# Side-chain substitutions at the interface of a minibinder with ThiS

The target is the thiamine biosynthesis protein ThiS from a Gammaproteobacteria bacterium. Its binding site spans strands and neighbouring loops, with nonpolar side chains lying beside charged ones.

Target sequence: MTIYYYSFIDMNIFINQEKKFVEENTNLNLLLKKLRIEDKYLAIEVNLEIIPKSKYSQYIIKENDKIEIIRAVGGG

Starting sequence of the 75-residue minibinder: SSEDDEAHAKSLLAEFERLNKKESLSAADRKEMKDLRKQLAIIIANQFDDPDTISEELYKALKAALKIVQERLAQ

The predicted pose of the binder on its target:
């Protein structure tokens, strides 16, 4: 009988200063999908550093990351 | 249009200069500074992914402004 490991390792992070949990190996692209954020104009800062959209899939979220998701306010 | 983005960037830099000249920030000033931080972050992120939106000189100025804004808000 094979024992299956079922990992429930959730990492502690902060999104817009609120404590959240995400699975290990979550990148920023996947985070946005889980949050259902599809805004054309947004910025993400991780620990005060802007991560450009072209690098979202490369950025793997780490324990205690402080993530600010900044969405454009109306008025062009 | 890139003209609108250039004008917006210049407007943000003007607002930065106005707020950054103040030795201390009132509660209202801090609220304006927080809004400025958000708008700077968005323009900077968009320029990285679409470098035709604003000039390199404006982009560098916006990045420098954002750094100072982040520092002022941390005080």
């Amino acid at each position: 009988m094979t024992i299956y490991y079922y990992s429930f390792i959730d990492m502690n992070i902060f999104i817009n200063q609120e404590k959240k949990f995400v699975e290990e190996n979550t990148n920023l692209n996947l985070l946005l999908k889980k949050l259902r954020i599809e805004d054309k104009y947004l910025a993400i800062e991780v620990n005060l550093e802007i991560i450009p959209k072209s690098k979202y899939s490369q950025y793997i979220i780490k324990e205690n990351d402080k993530i600010e998701i900044i969405r454009a306010v109306g008025g062009g | 249009s890139s003209e609108d983005d250039e004008a917006h960037a210049k407007s943000l830099l003007a607002e930065f200069e106005r707020l950054n000249k103040k030795e201390s920030l009132s509660a209202a000033d801090r609220k304006e500074m927080k809004d400025l931080r958000k708008q700077l972050a968005i323009i900077i992120a968009n320029q990285f992914d679409d470098p035709d939106t604003i000039s390199e000189e404006l982009y560098k100025a916006l990045k420098a402004a954002l750094k100072i804004v982040q520092e002022r808000l941390a005080q």

In the starting design, the binder's second helix meets target strand residues A43, E45 and I70 and loop residues including I50, P52 and K53, while its third helix lies against target L48 to I50. All structures and effects described here come from computation, with no experimental measurement. Each mutant is made from the running best, initially the starting design, and compared with it.

## 1. D49W

The D49W mutant is predicted to bind far less tightly than the starting design. On helix 2, binder D49 rests against target P52 and K53 and hydrogen-bonds to the backbone of K53 and S54 and to the S54 side chain. With tryptophan, no reliable binding arrangement emerges, plausibly because a bulky indole cannot replace a small hydrogen-bond acceptor at this loop.

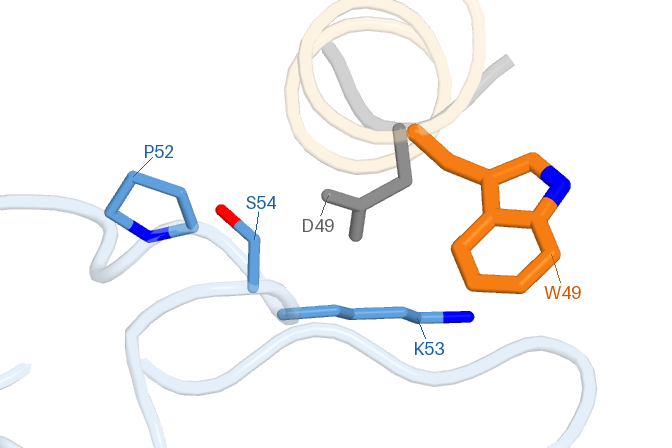
D49W is shown beside target P52, K53 and S54, with the old side chain gray, the new one orange and target residues blue. Throughout, dashed lines are the polar contacts of just the one model drawn; the text follows the consensus of the predictions, so the two can differ.

## 2. A41R

The predicted effect of A41R on affinity is strongly detrimental. Binder A41, on helix 2, only grazes target A43, E45, I50 and I70, and the arginine mutant cannot be placed with confidence. The alanine probably occupies a tight, mostly nonpolar space with no room for a long, charged side chain.

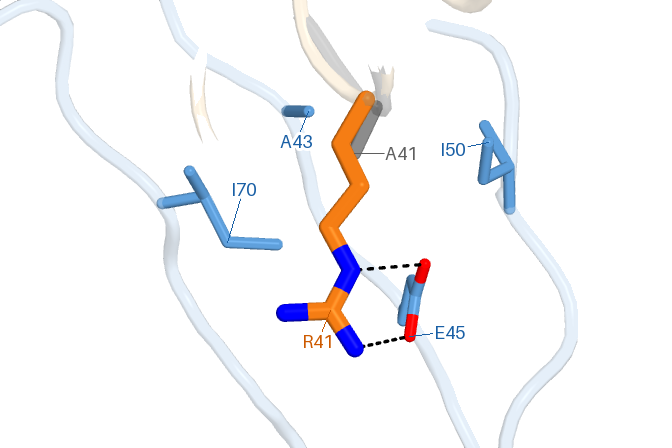
A41R is shown with target A43, E45, I50 and I70.

## 3. I42L

The I42L mutant is modelled as a stronger binder than the starting design. On helix 2, isoleucine touches target I70 and A72, whereas leucine also reaches target L42 and R71, although binder N46 loses contact with target Y41. Moving the branch point one carbon outward appears to spread the side chain better over the strands. This mutant becomes the running best.

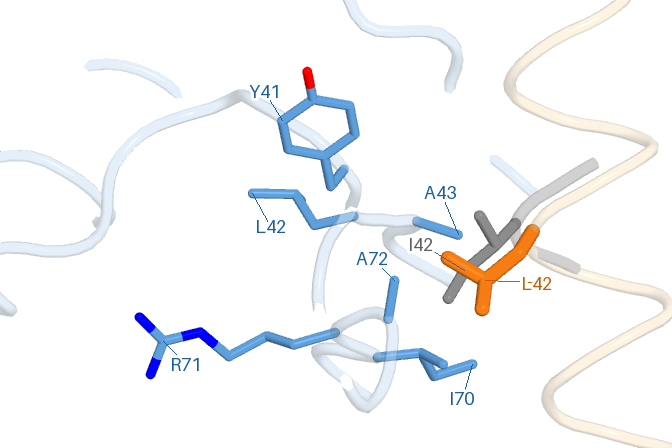
I42L is shown with target L42, I70, R71 and A72.

## 4. L42V

The L42V mutant is expected to bind less tightly than the running best. Valine keeps the contact with target A72 but gives up target L42, I70 and R71. Since both side chains are nonpolar, the likely deficit is reach, and leucine stays.

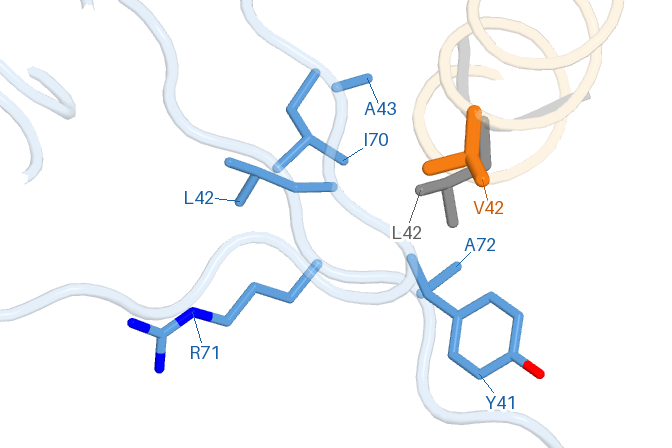
L42V is shown with target L42, I70, R71 and A72.

## 5. F48V and L66W

Together, F48V and L66W have a detrimental effect on computed affinity. Binder F48, on helix 2, lies against target P52 and K55, of which valine retains only P52. On helix 3, tryptophan preserves the contact of binder L66 with target I50 and adds packing and a hydrogen bond to target E45.

Meanwhile binder Q70, which in the running best hydrogen-bonds to target E45 and the L48 backbone and rests against L48, loses all these interactions. Tryptophan may displace it, but the effects of the two substitutions cannot be separated, and neither is kept.

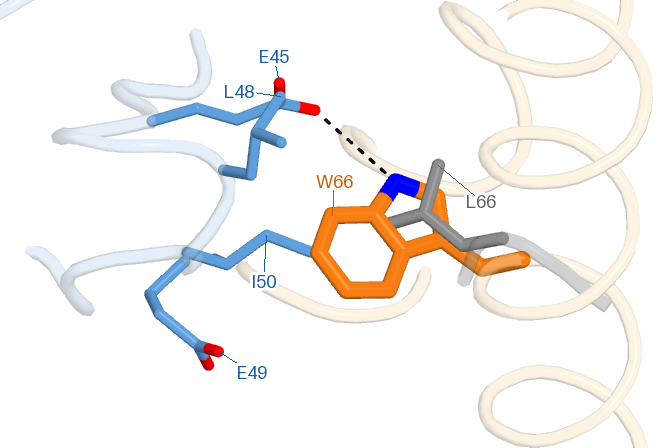
L66W is shown with target E45, L48, E49 and I50.

## 6. L42E

The L42E mutant is predicted to be a much weaker binder than the running best. Leucine's packing against target L42, I70, R71 and A72 gives way to an uncertain complex. Burying a carboxylate on this largely nonpolar patch presumably costs more than target R71 can repay.

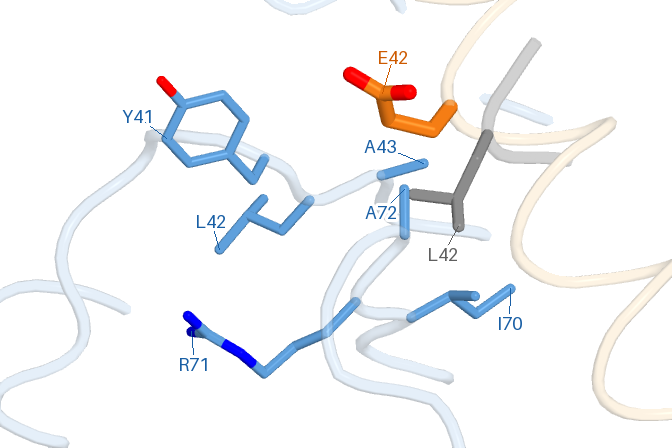
L42E is shown with target L42, I70, R71 and A72.

## 7. D49L and Q70N

The mutant carrying D49L and Q70N is modelled as binding far less tightly than the running best, and it has no dependable position on the target. Leucine cannot accept aspartate's hydrogen bonds from the target K53 and S54 backbone, and asparagine may be too short to bridge target E45 and L48 as glutamine does. Either change, or both, could be responsible.

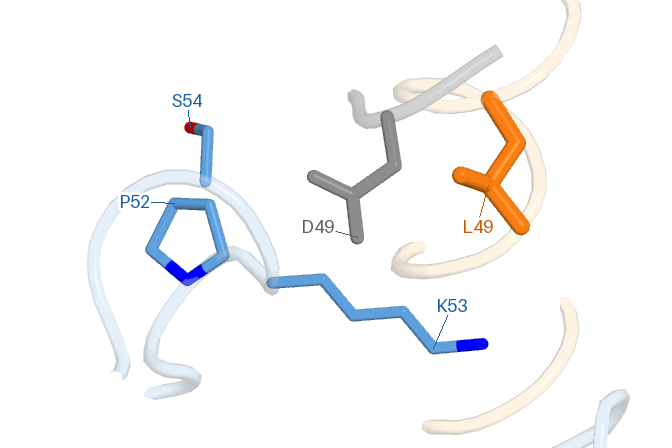
D49L is shown with target P52, K53 and S54.

## 8. A45I and F48Y

The expected effect of A45I with F48Y on affinity is severely detrimental. On helix 2, binder A45 sits against target A43, and binder F48 against target P52 and K55; the mutant's contacts cannot be assigned reliably. Isoleucine may crowd the close approach of two alanines, or the tyrosine hydroxyl may be poorly accommodated, but neither is tested alone.

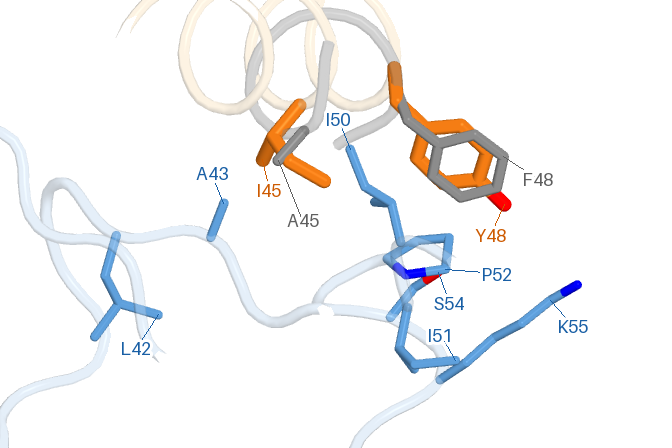
A45I and F48Y are shown with target A43, I50, P52 and K55.

## 9. F48W

The F48W mutant is computed to be a weaker binder than the running best. Tryptophan still meets target P52 but loses phenylalanine's contact with target K55. The larger ring gains no new partner, which suggests that its rigid shape fits this loop poorly.

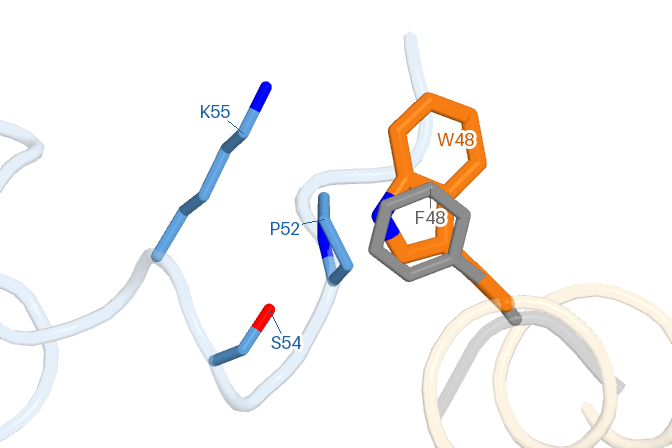
F48W is shown with target P52, S54 and K55.

## 10. D49E

The D49E mutant is predicted to bind about as tightly as the running best. Glutamate keeps the packing and backbone hydrogen bond at target K53 but loses target P52 and the S54 backbone, while binder F48 gains contact with target I50. Set against the tryptophan mutant at this position, this suggests that the carboxylate matters more than its exact reach. Aspartate is retained.

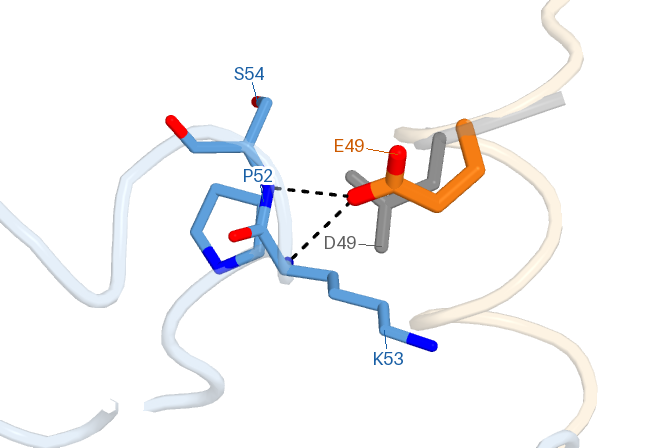
D49E is shown with target P52, K53 and S54.

## 11. K10R and R37K

The modelled effect of K10R with R37K on affinity is beneficial. Binder position 10, on helix 1, has no persistent target contact with either side chain, and position 37, on helix 2, forms a salt bridge with target E45 before and after. Elsewhere, binder L42 and N46 both gain contact with target Y41. The slimmer lysine might let helix 2 settle differently, although neither substitution can be credited individually. Both are carried forward alongside I42L.

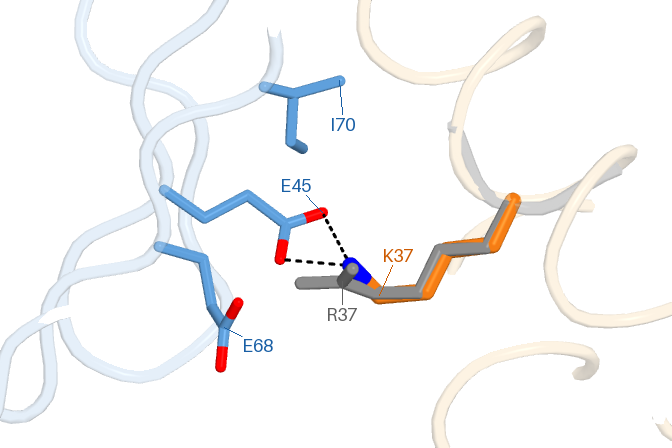
R37K is shown with target E45, E68 and I70.

## 12. F48V and Q70G

The mutant combining F48V and Q70G is expected to be a far weaker binder than the running best, and it yields no trustworthy complex. Valine offers less surface to target P52, now the only steady partner of binder F48. Glycine removes the side chain that links target E45 and L48 and may also loosen helix 3. The share of each is unresolved.

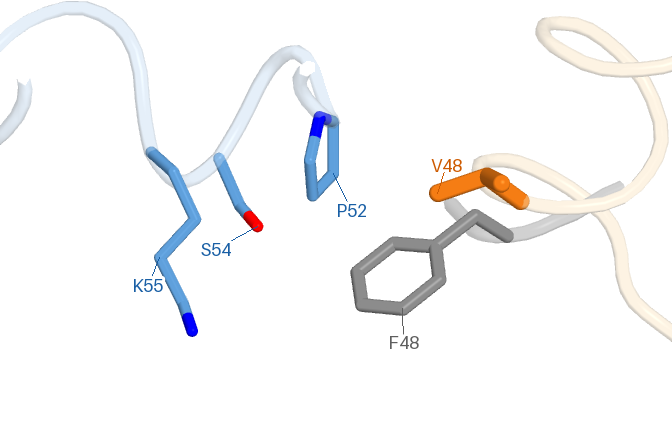
F48V is shown with target P52, S54 and K55.

## 13. F48W and Q70A

With F48W and Q70A, the binder is predicted to hold the target far less tightly than the running best does, and its placement becomes uncertain. Tryptophan enlarges the ring beside target P52, and alanine cannot hydrogen-bond to target E45 or L48. F48W alone is less damaging, albeit in an earlier background, so losing the glutamine probably adds to the harm.

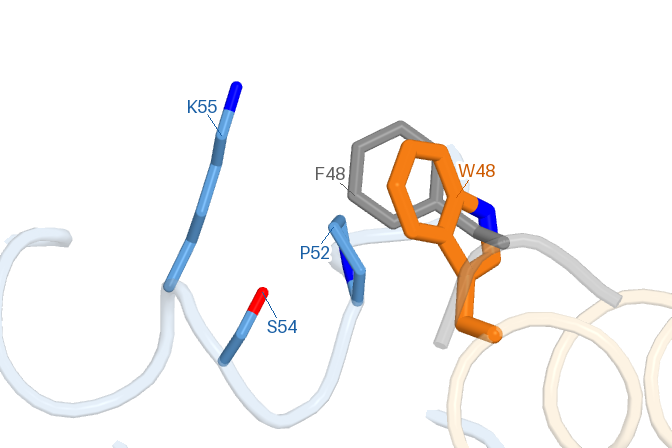
F48W is shown with target P52, S54 and K55.

## 14. K38R

The computed effect of K38R on affinity is detrimental. Both side chains at this helix 2 position lie against target I70, but in the mutant, binder L42 and N46 lose target Y41. The broader guanidinium group may shift the helix, although the unchanged local contact offers no explanation. Lysine stays.

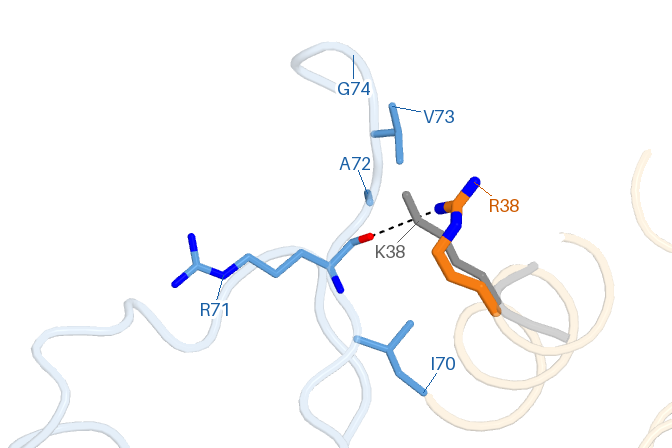
K38R is shown with target I70, R71 and A72.

## 15. F48M

The F48M mutant is predicted to be a stronger binder than the running best. Where phenylalanine touches only target P52, methionine reaches target I50 as well, and binder D49 regains contact with P52. A flexible, unbranched chain seems to follow this nonpolar surface better than a ring. Binder L42 and N46 again lose target Y41, so that loss alone is unlikely to explain the K38R result. F48M is carried forward.

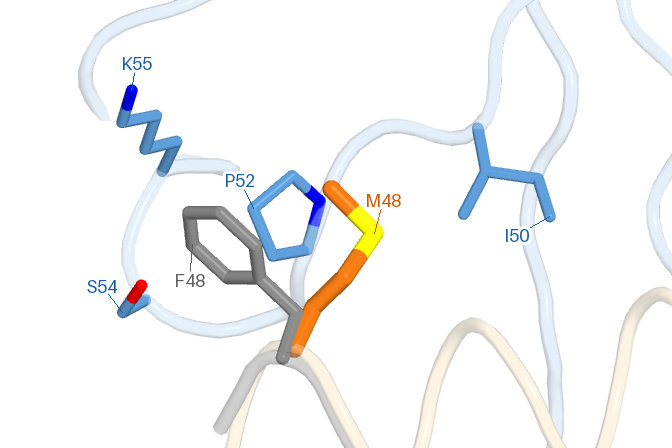
F48M is shown with target I50, P52, S54 and K55.

## 16. Q70F

The Q70F mutant is modelled as binding far less tightly than the running best. Phenylalanine still touches target E45 and L48, but glutamine's hydrogen bonds to E45 and the L48 backbone disappear. This single substitution suggests that packing cannot replace those bonds, perhaps because the ring covers polar groups without satisfying them.

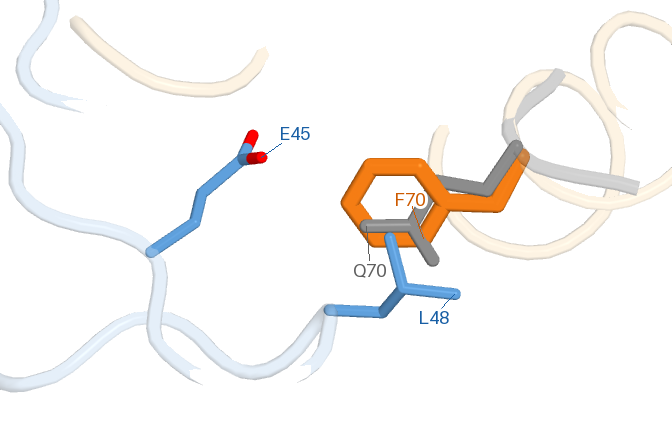
Q70F is shown with target E45 and L48.

## The final design and the preferences of the site

The overall best is mutant 15, which carries K10R, R37K, I42L and F48M. It is predicted to bind far more tightly than the starting design, and its interface is modelled with confidence.

Final sequence: SSEDDEAHARSLLAEFERLNKKESLSAADRKEMKDLKKQLALIIANQMDDPDTISEELYKALKAALKIVQERLAQ

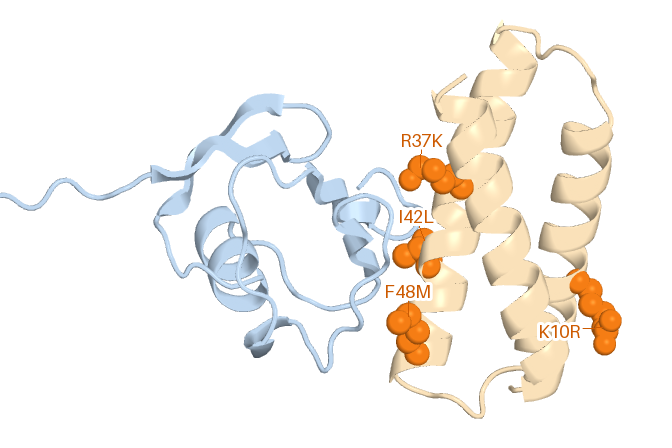
The final complex is shown with the target pale blue, the binder pale orange and the side chains that differ from the start as orange spheres.

The predictions favor a closely fitted nonpolar centre on binder helix 2. Leucine at position 42 covers target L42, I70, R71 and A72, and methionine at 48 spans target I50 and P52. Alanine suits position 41 and, less certainly, 45. Binder I44 and L66 add packing against target I50, although neither is varied alone.

Around this centre, the predictions favor polar anchors: a carboxylate at binder position 49 for the target backbone around K53, and glutamine at 70 for target E45 and the L48 backbone. Lysine at binder position 37 maintains the salt bridge to target E45, with its benefit seen only alongside K10R, and lysine is preferred to arginine at 38. They argue against arginine at binder position 41, a short or acidic side chain at 42, tryptophan at 48, and any replacement that removes hydrogen bonding at 49 or 70.